Client: The target is a DUF1735 domain-containing protein from Hymenobacter.

Target sequence: MTMFRTLKIGITTALAATAGLLTSCLQAPDYPTAPQINFKELKVDRYNFGIGYTPVDSVRLTIDFTDGDGDLGLSITGDQEAPYNPTKPDGTYNRTTHNYFITPYKRTNPNSPFEAVATSSTGEYNSRFPPLFSADAKPGPLKGTLTLTTPFFLGTPFRPGDEVRFEVTIMDRALNESNKITTSSYIVEKP

Starting nanobody, numbered sequentially: QVKLEESGGGSVQTGGSLRLTCAASGRTLFPFAMGWFRQAPGKEREFVSGIDWDGSNTGYADSVKGRFTISRDNAKNTVDLQMNSLKPEDTAIYYCAARKFGSISGWEEFYNYWGQGTQVTVSS

In silico complex, binder last:
Amino acid sequence: MTMFRTLKIGITTALAATAGLLTSCLQAPDYPTAPQINFKELKVDRYNFGIGYTPVDSVRLTIDFTDGDGDLGLSITGDQEAPYNPTKPDGTYNRTTHNYFITPYKRTNPNSPFEAVATSSTGEYNSRFPPLFSADAKPGPLKGTLTLTTPFFLGTPFRPGDEVRFEVTIMDRALNESNKITTSSYIVEKP
Amino acid sequence: QVKLEESGGGSVQTGGSLRLTCAASGRTLFPFAMGWFRQAPGKEREFVSGIDWDGSNTGYADSVKGRFTISRDNAKNTVDLQMNSLKPEDTAIYYCAARKFGSISGWEEFYNYWGQGTQVTVSS
């Protein structure tokens, strides 16, 4: 009955020995790894809804990711307090409310540079993707694929004949932003 | 521009059911993430439920989870909120909202188009 209390004293002595090992670690940086992403696939599906309705292009973008500390994703109904709140104290957009950042680019002919598409509001293409693993998943490094789909009405911001591509980053919960990737391009189809 | 109109509001006794419909004109709702919000007298407008453009994700406020069901019918250009087991605390003006880009959000600031609202009154 008292044997476990003797073992606890032995554990305390072992913790004192590990304190000496912590001295050797004081020179190592304690630096969390930002997520890393690679472009995998862009697939575009055209949807038609009949006469009088503007077609929609569904842009499906797939990336590979790694994240050293396993903290990817934000909840739609949770994660509403700072730093994930939607607006800064001055009322402007708070970028850290989102974790998926996409910038559309287009050009009208192959001899022109790609130019970023003008936005009507800051962050209008940005989104949250949810936590990628359950709450019961082991903490630690994450690796996998992420597919995010953005629908666009034909004509705005892309017109038939435009060549379109995207730049993408993601952000972990510690606010580390990934490297930026550029997708393959596609040509917007006629109606 | 899309125009949103809510219908199906009214008065009902505690424990009753109502079905709200948000109908759109001008454009298809297909690419929009859709949300229902409500505002009770003297309170801030709050998120109730949302559904992504393809129906793949839905979200519910804790206070309505298990009692309310959101659905969309892109062919009819509508989004519905089935409200069961209604309580007096559910009394509010209910608003339909559409977000142009991105997934559903619990924050009204990310929704671009709003309906005029429909009154729901739940009596004891």

Consultant: All structures and binding outcomes here are computed predictions, not measurements.

Client: Does p.Phe101Gly in the binder favour binding or disfavour it?

Consultant: Favours it, by prediction, and this variant becomes the incumbent. In CDR3, Phe101 rests against the target's Glu124, Tyr125 and Phe152, whereas glycine only grazes that area. However, binder Trp53 gains contact with target Ser58 and a hydrogen bond to the Thr149 backbone, and binder Arg99 gains one to the target's Gly123 backbone. Removing the ring may let these neighbours settle closer.

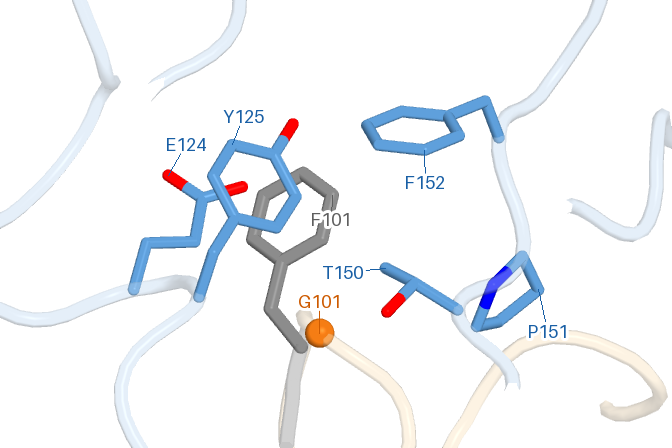
The p.Phe101Gly site, with the old side chain gray, the new residue orange, and target Glu124, Tyr125 and Phe152 blue. The close-ups each come from a single predicted structure, whose polar contacts are dashed; some don't hold up in repeat predictions, and the text doesn't count them.

Client: Is p.Phe32Tyr bad news for binding?

Consultant: Neither good nor bad in the prediction, so the incumbent stays. Either ring at this CDR1 position meets target Phe153, and the hydroxyl adds no evident partner. Binder Arg99 loses its bond to target Gly123 at no clear cost.

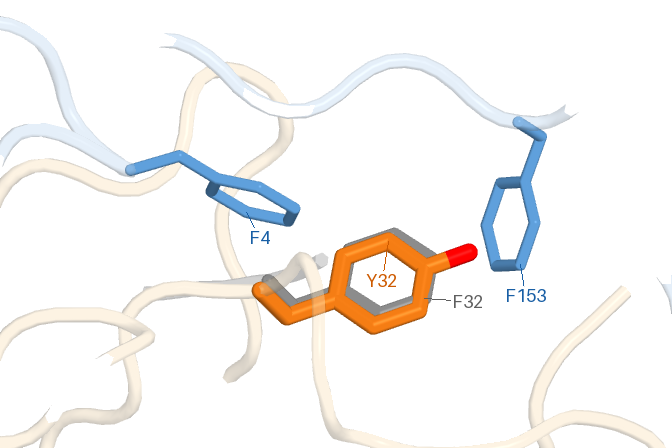
The p.Phe32Tyr mutation with target Phe4 and Phe153.

Client: What is the predicted consequence of p.Thr28Ala with p.Gly101Val?

Consultant: Decline, and a large one. In CDR1, Ala28 keeps target Phe49 but trades Phe153 for Tyr53. Val101 leans on target Tyr125, while binder Phe30, Trp53 and Arg99 lose their links to target Val56, Ser58 and Gly123, respectively. Renewed crowding at 101 would fit the phenylalanine result, but neither mutation is isolated here.

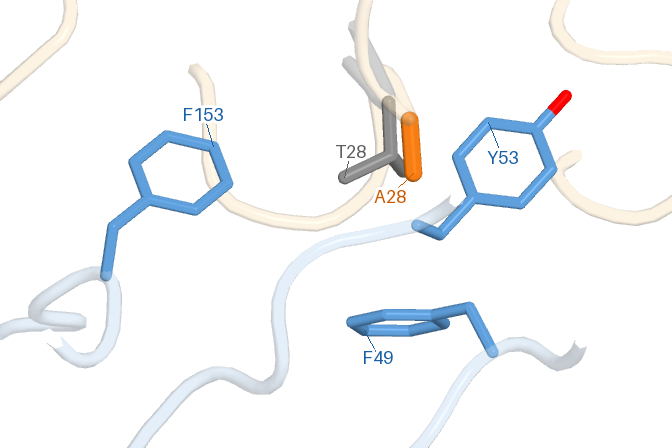
The p.Thr28Ala mutation with target Phe49, Tyr53 and Phe153.

Client: Is p.Trp107Phe likely to harm binding?

Consultant: No, it is predicted to help, and it joins Gly101 in the incumbent. Both CDR3 rings lie against the target's loop residues Gln80, Pro86 and Arg128. The smaller ring may fit more comfortably, though the unchanged contacts do not explain the gain.

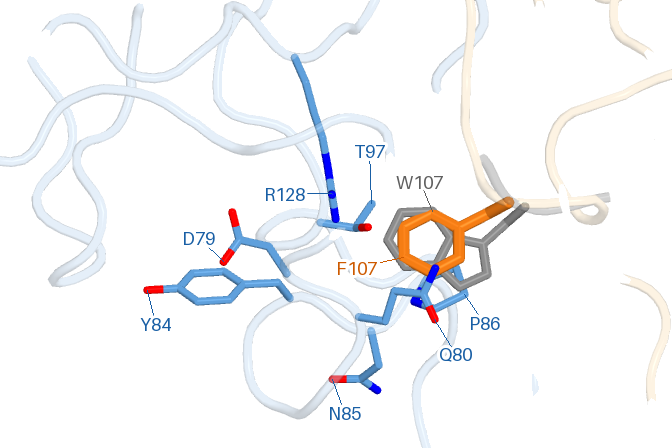
The p.Trp107Phe mutation with target Gln80, Pro86 and Arg128.

Client: Is binding impaired by p.Phe110Lys?

Consultant: Yes, the prediction is severely impaired, so Phe110 stays. This CDR3 ring nestles among target Pro86, Tyr93, Thr97 and His98, and lysine retains only Tyr93. A flexible, charged chain is probably a poor substitute for a flat, nonpolar face among these rings.

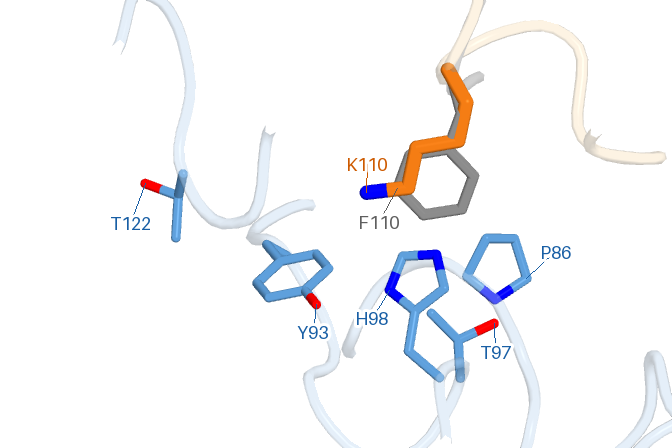
The p.Phe110Lys mutation with target Pro86, Tyr93, Thr97 and His98.

Client: Does p.Asn112Gln favour binding or disfavour it?

Consultant: Neither, the prediction suggests, and it is not kept. Both amides at this CDR3 position merely brush target Ser121, so the extra length finds nothing new.

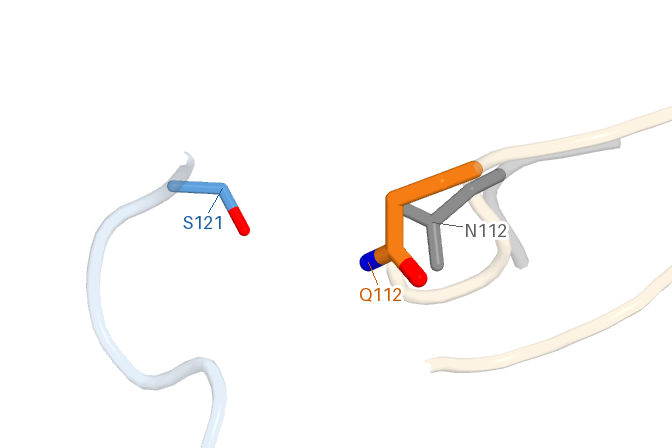
The p.Asn112Gln mutation with target Ser121.

Client: Is p.Pro31Gly with p.Phe107Pro bad news?

Consultant: Neither good nor bad for predicted binding, so the incumbent holds. In CDR1, Pro31 sits against target Val56, Pro151 and Phe153; glycine only skims the latter two, and binder Phe30 also loses Val56. Pro107 keeps target Gln80 and Pro86 but not Arg128. The contacts do not explain why these losses are tolerated.

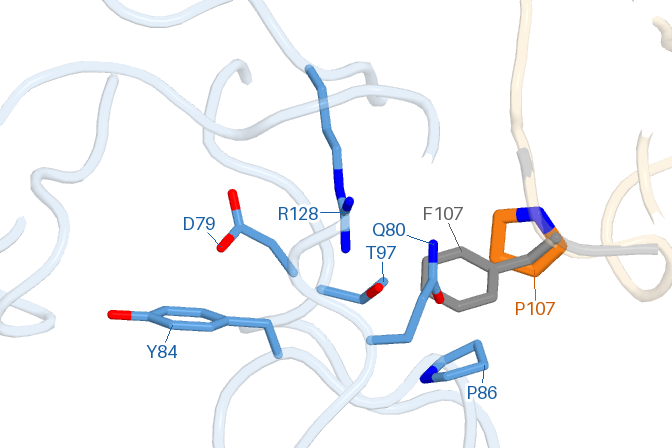
The p.Phe107Pro mutation with target Gln80, Pro86 and Arg128.

Client: What verdict describes the modelled effect of p.Phe110Gln?

Consultant: Decline. Glutamine loses target Tyr93 and hardly reaches Pro86, Thr97 and His98. A new hydrogen bond from binder Arg99 to target His98 does not compensate. As with lysine, the missing ring is the likely cause, and Phe110 stays.

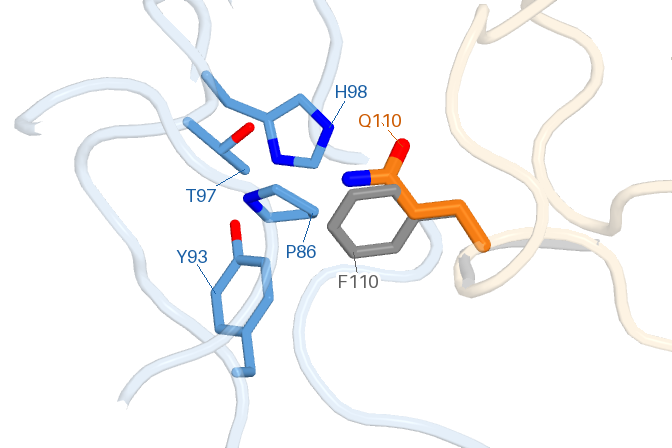
The p.Phe110Gln mutation with target Pro86, Tyr93, Thr97 and His98.

Client: Is p.Ser56Asn likely to be harmful?

Consultant: No, it is predicted to be neutral, and is not adopted. In CDR2, Ser56 touches target Phe4 and Arg5 and hydrogen-bonds to the Arg5 backbone. Asparagine has no lasting partner, which suggests this grip near the target's N-terminus matters little.

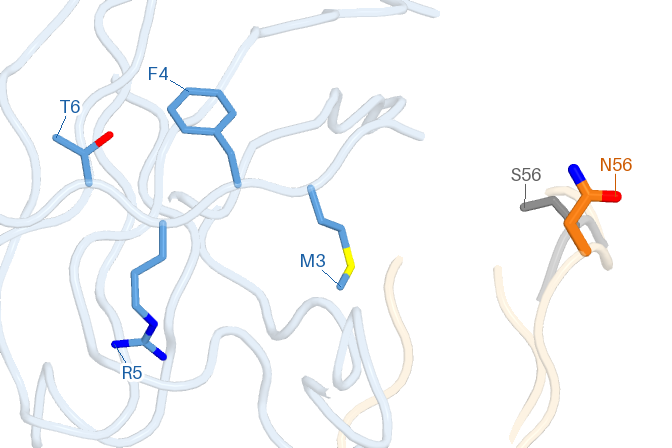
The p.Ser56Asn mutation with target Phe4 and Arg5.

Client: Is binding impaired by p.Glu109Asn?

Consultant: No, modelled binding is preserved, and the incumbent stands. In CDR3, Glu109 rests on target Pro86, while asparagine only grazes Pro86 and Thr87. Neither the charge nor the closer contact seems essential.

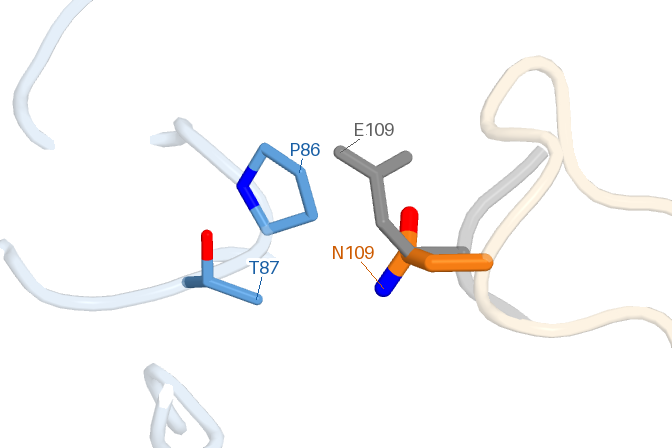
The p.Glu109Asn mutation with target Pro86 and Thr87.

Client: Does p.Arg99Val favour binding or disfavour it?

Consultant: Disfavours it, by prediction, so Arg99 stays. This CDR3 arginine hydrogen-bonds to the target's Asn126 backbone. Valine is short, has no side-chain donor and makes no stable contact, and binder Lys100 also loses target Glu124. Arginine probably anchors the binder to this loop.

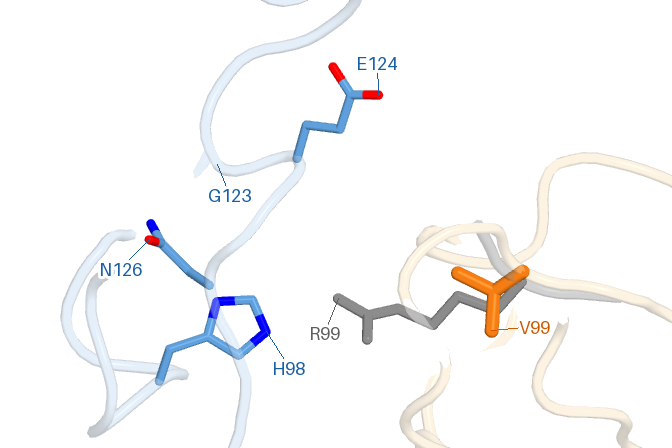
The p.Arg99Val mutation with target Glu124 and Asn126.

Client: Is p.Ile104Gly bad news?

Consultant: Yes, predicted binding weakens, and Ile104 stays. This CDR3 isoleucine only lightly touches target Ile76, and glycine brushes Ile76 and Met3, so the contacts explain little. Glycine may loosen the loop or remove useful nonpolar bulk.

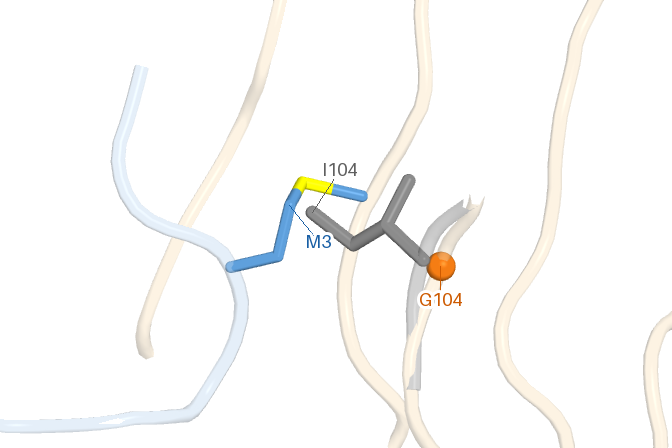
The p.Ile104Gly mutation with target Met3.

Client: What is the predicted effect of p.Asp52Glu?

Consultant: None. In CDR2, Asp52 has only a faint contact with target Arg5, and the longer glutamate has no consistent partner. Little seems at stake, and the incumbent stays.

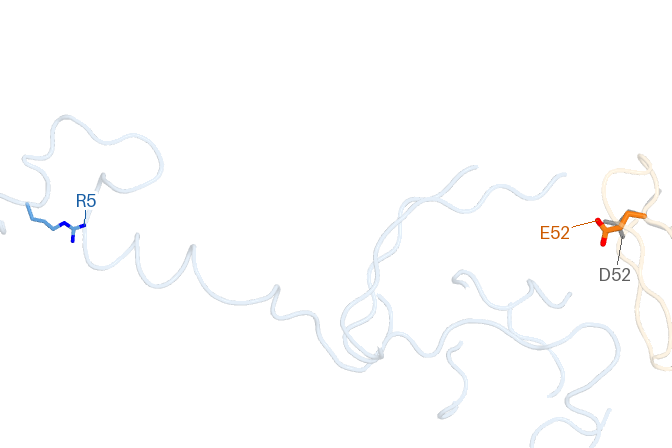
The p.Asp52Glu mutation with target Arg5.

Client: Is p.Ser56Gly likely to be harmful?

Consultant: No, it is expected to be neutral, and is not kept. Like asparagine, glycine gives up serine's contacts with target Phe4 and Arg5, including the hydrogen bond, again suggesting they are dispensable.

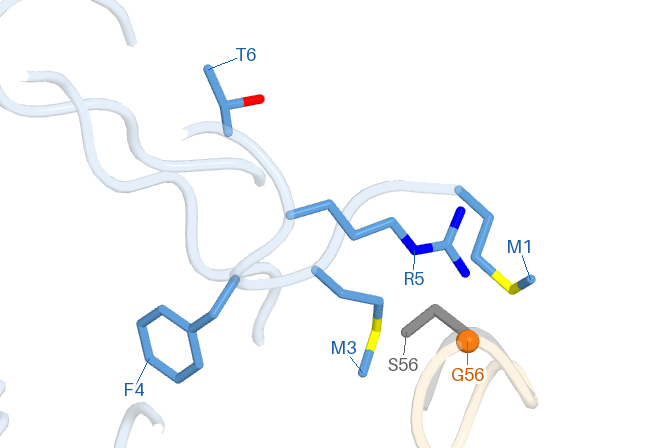
The p.Ser56Gly mutation with target Phe4 and Arg5.

Client: Is binding impaired by p.Ser56Gly together with p.Ile104Phe?

Consultant: No, it is preserved in the prediction, leaving the incumbent in place. Gly56 again lets go of target Phe4 and Arg5, while Phe104 presses more firmly on target Ile76 than isoleucine does. Since p.Ser56Gly alone is neutral, position 104 appears to accept a larger nonpolar group without profiting from it.

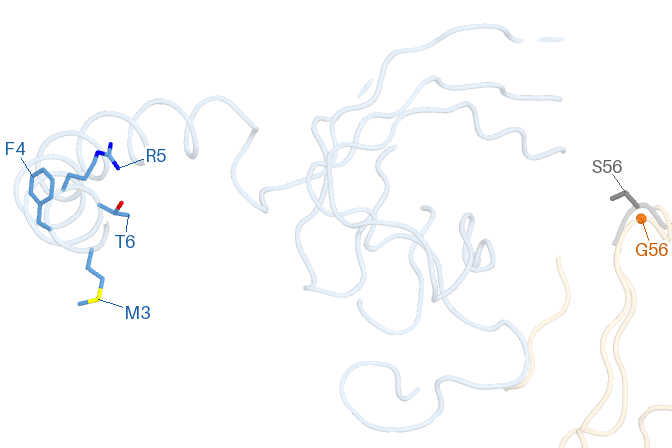
The p.Ser56Gly mutation with target Phe4 and Arg5.

Client: Does p.Phe107Trp with p.Phe110Val favour binding or disfavour it?

Consultant: Strongly disfavours it, by prediction, and both are dropped. The binder shifts position. Trp107 keeps target Pro86 but exchanges Gln80 and Arg128 for Thr87 and Tyr93. Val110 leaves the site around target Tyr93 and His98 and just grazes Thr122, while binder Glu109 loses target Pro86. Both mutations may contribute: tryptophan already fares worse than phenylalanine at 107, and valine, though nonpolar, lacks the ring that 110 seems to need.

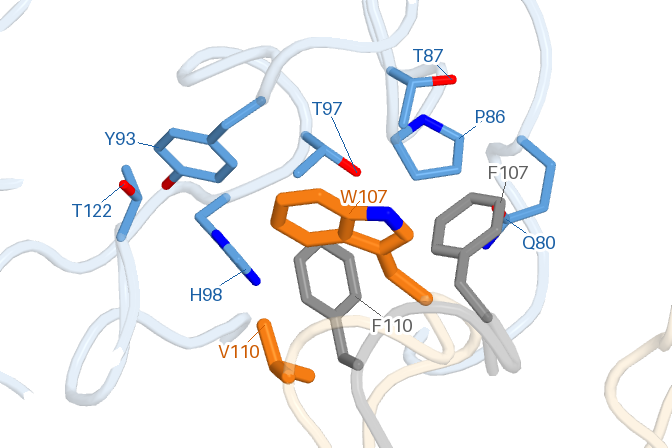
The p.Phe107Trp and p.Phe110Val mutations with target Gln80, Pro86, Tyr93, His98 and Thr122.

Client: Is p.Ser103His with p.Gly106Ala bad news?

Consultant: No, it is good news for predicted binding, and both CDR3 mutations enter the incumbent. Ser103 hydrogen-bonds to target Arg5; histidine instead lies against target Ser127 and Leu148 and bonds to the backbone of Thr149, in a strand. Gly106 grazes target Ile76, and alanine adds light contact with Thr77 and Gln80. Histidine offers both a ring and hydrogen bonding, and alanine may steady the loop, but the credit cannot be divided.

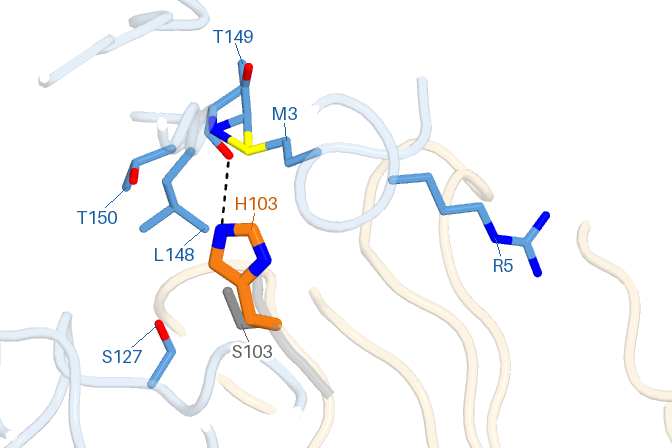
The p.Ser103His mutation with target Arg5, Ser127, Leu148 and Thr149.

Client: What verdict describes the predicted effect of p.His103Pro with p.Phe107Asp?

Consultant: Decline, a steep one, so neither is kept. His103 engages target Ser127, Leu148 and Thr149, and Phe107 engages target Gln80, Pro86 and Arg128, but the variant has no reliable bound arrangement to compare. Proline cannot donate a hydrogen bond and restricts the backbone, while aspartate replaces a nonpolar ring with a charge. Either could be responsible.

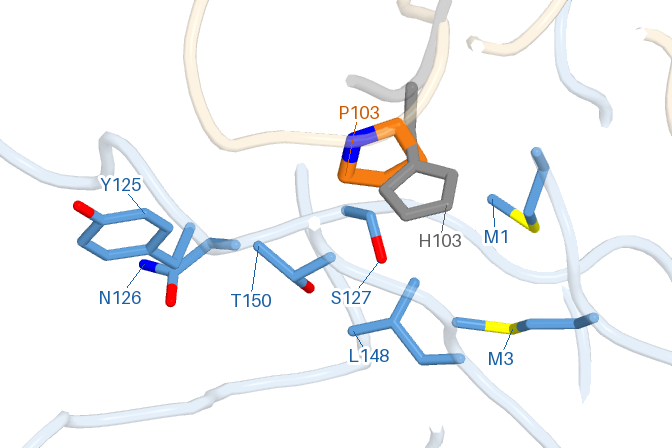
The p.His103Pro mutation with target Ser127 and Leu148.

Client: Which design is best overall?

Consultant: The one carrying p.Phe101Gly, p.Ser103His, p.Gly106Ala and p.Trp107Phe. It is predicted to bind far better than the start, with a confidently modelled interface.

Final sequence: QVKLEESGGGSVQTGGSLRLTCAASGRTLFPFAMGWFRQAPGKEREFVSGIDWDGSNTGYADSVKGRFTISRDNAKNTVDLQMNSLKPEDTAIYYCAARKGGHISAFEEFYNYWGQGTQVTVSS

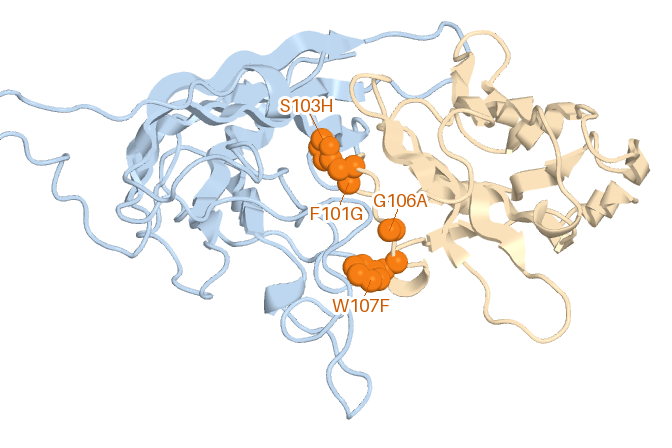
The final complex, with the target pale blue, the binder pale orange and side chains that differ from the start as orange spheres.

Client: What does this target want from a binder?

Consultant: The predictions favour a CDR3 with phenylalanine at 110 against the target's Pro86, Tyr93, Thr97 and His98, and a long hydrogen-bond donor, Arg99, reaching the target's Gly123 and Asn126 backbone. They prefer glycine at binder position 101, phenylalanine over tryptophan at 107, nonpolar bulk at 104, and His103 paired with Ala106.

In the modelled complex, binder Thr28, Phe30, Pro31 and Phe32 cover a largely aromatic target patch of Tyr47, Phe49, Val56, Pro151 and Phe153, and binder Trp53 meets target Ser58, Thr149 and Pro151, though the need for these is less well tested. Binder positions 32, 52, 56, 109 and 112 tolerate the replacements tried.

The predictions argue against lysine or glutamine at binder position 110, valine at 99, phenylalanine at 101 and glycine at 104. They also disfavour the pairs Ala28 with Val101, Trp107 with Val110, and Pro103 with Asp107.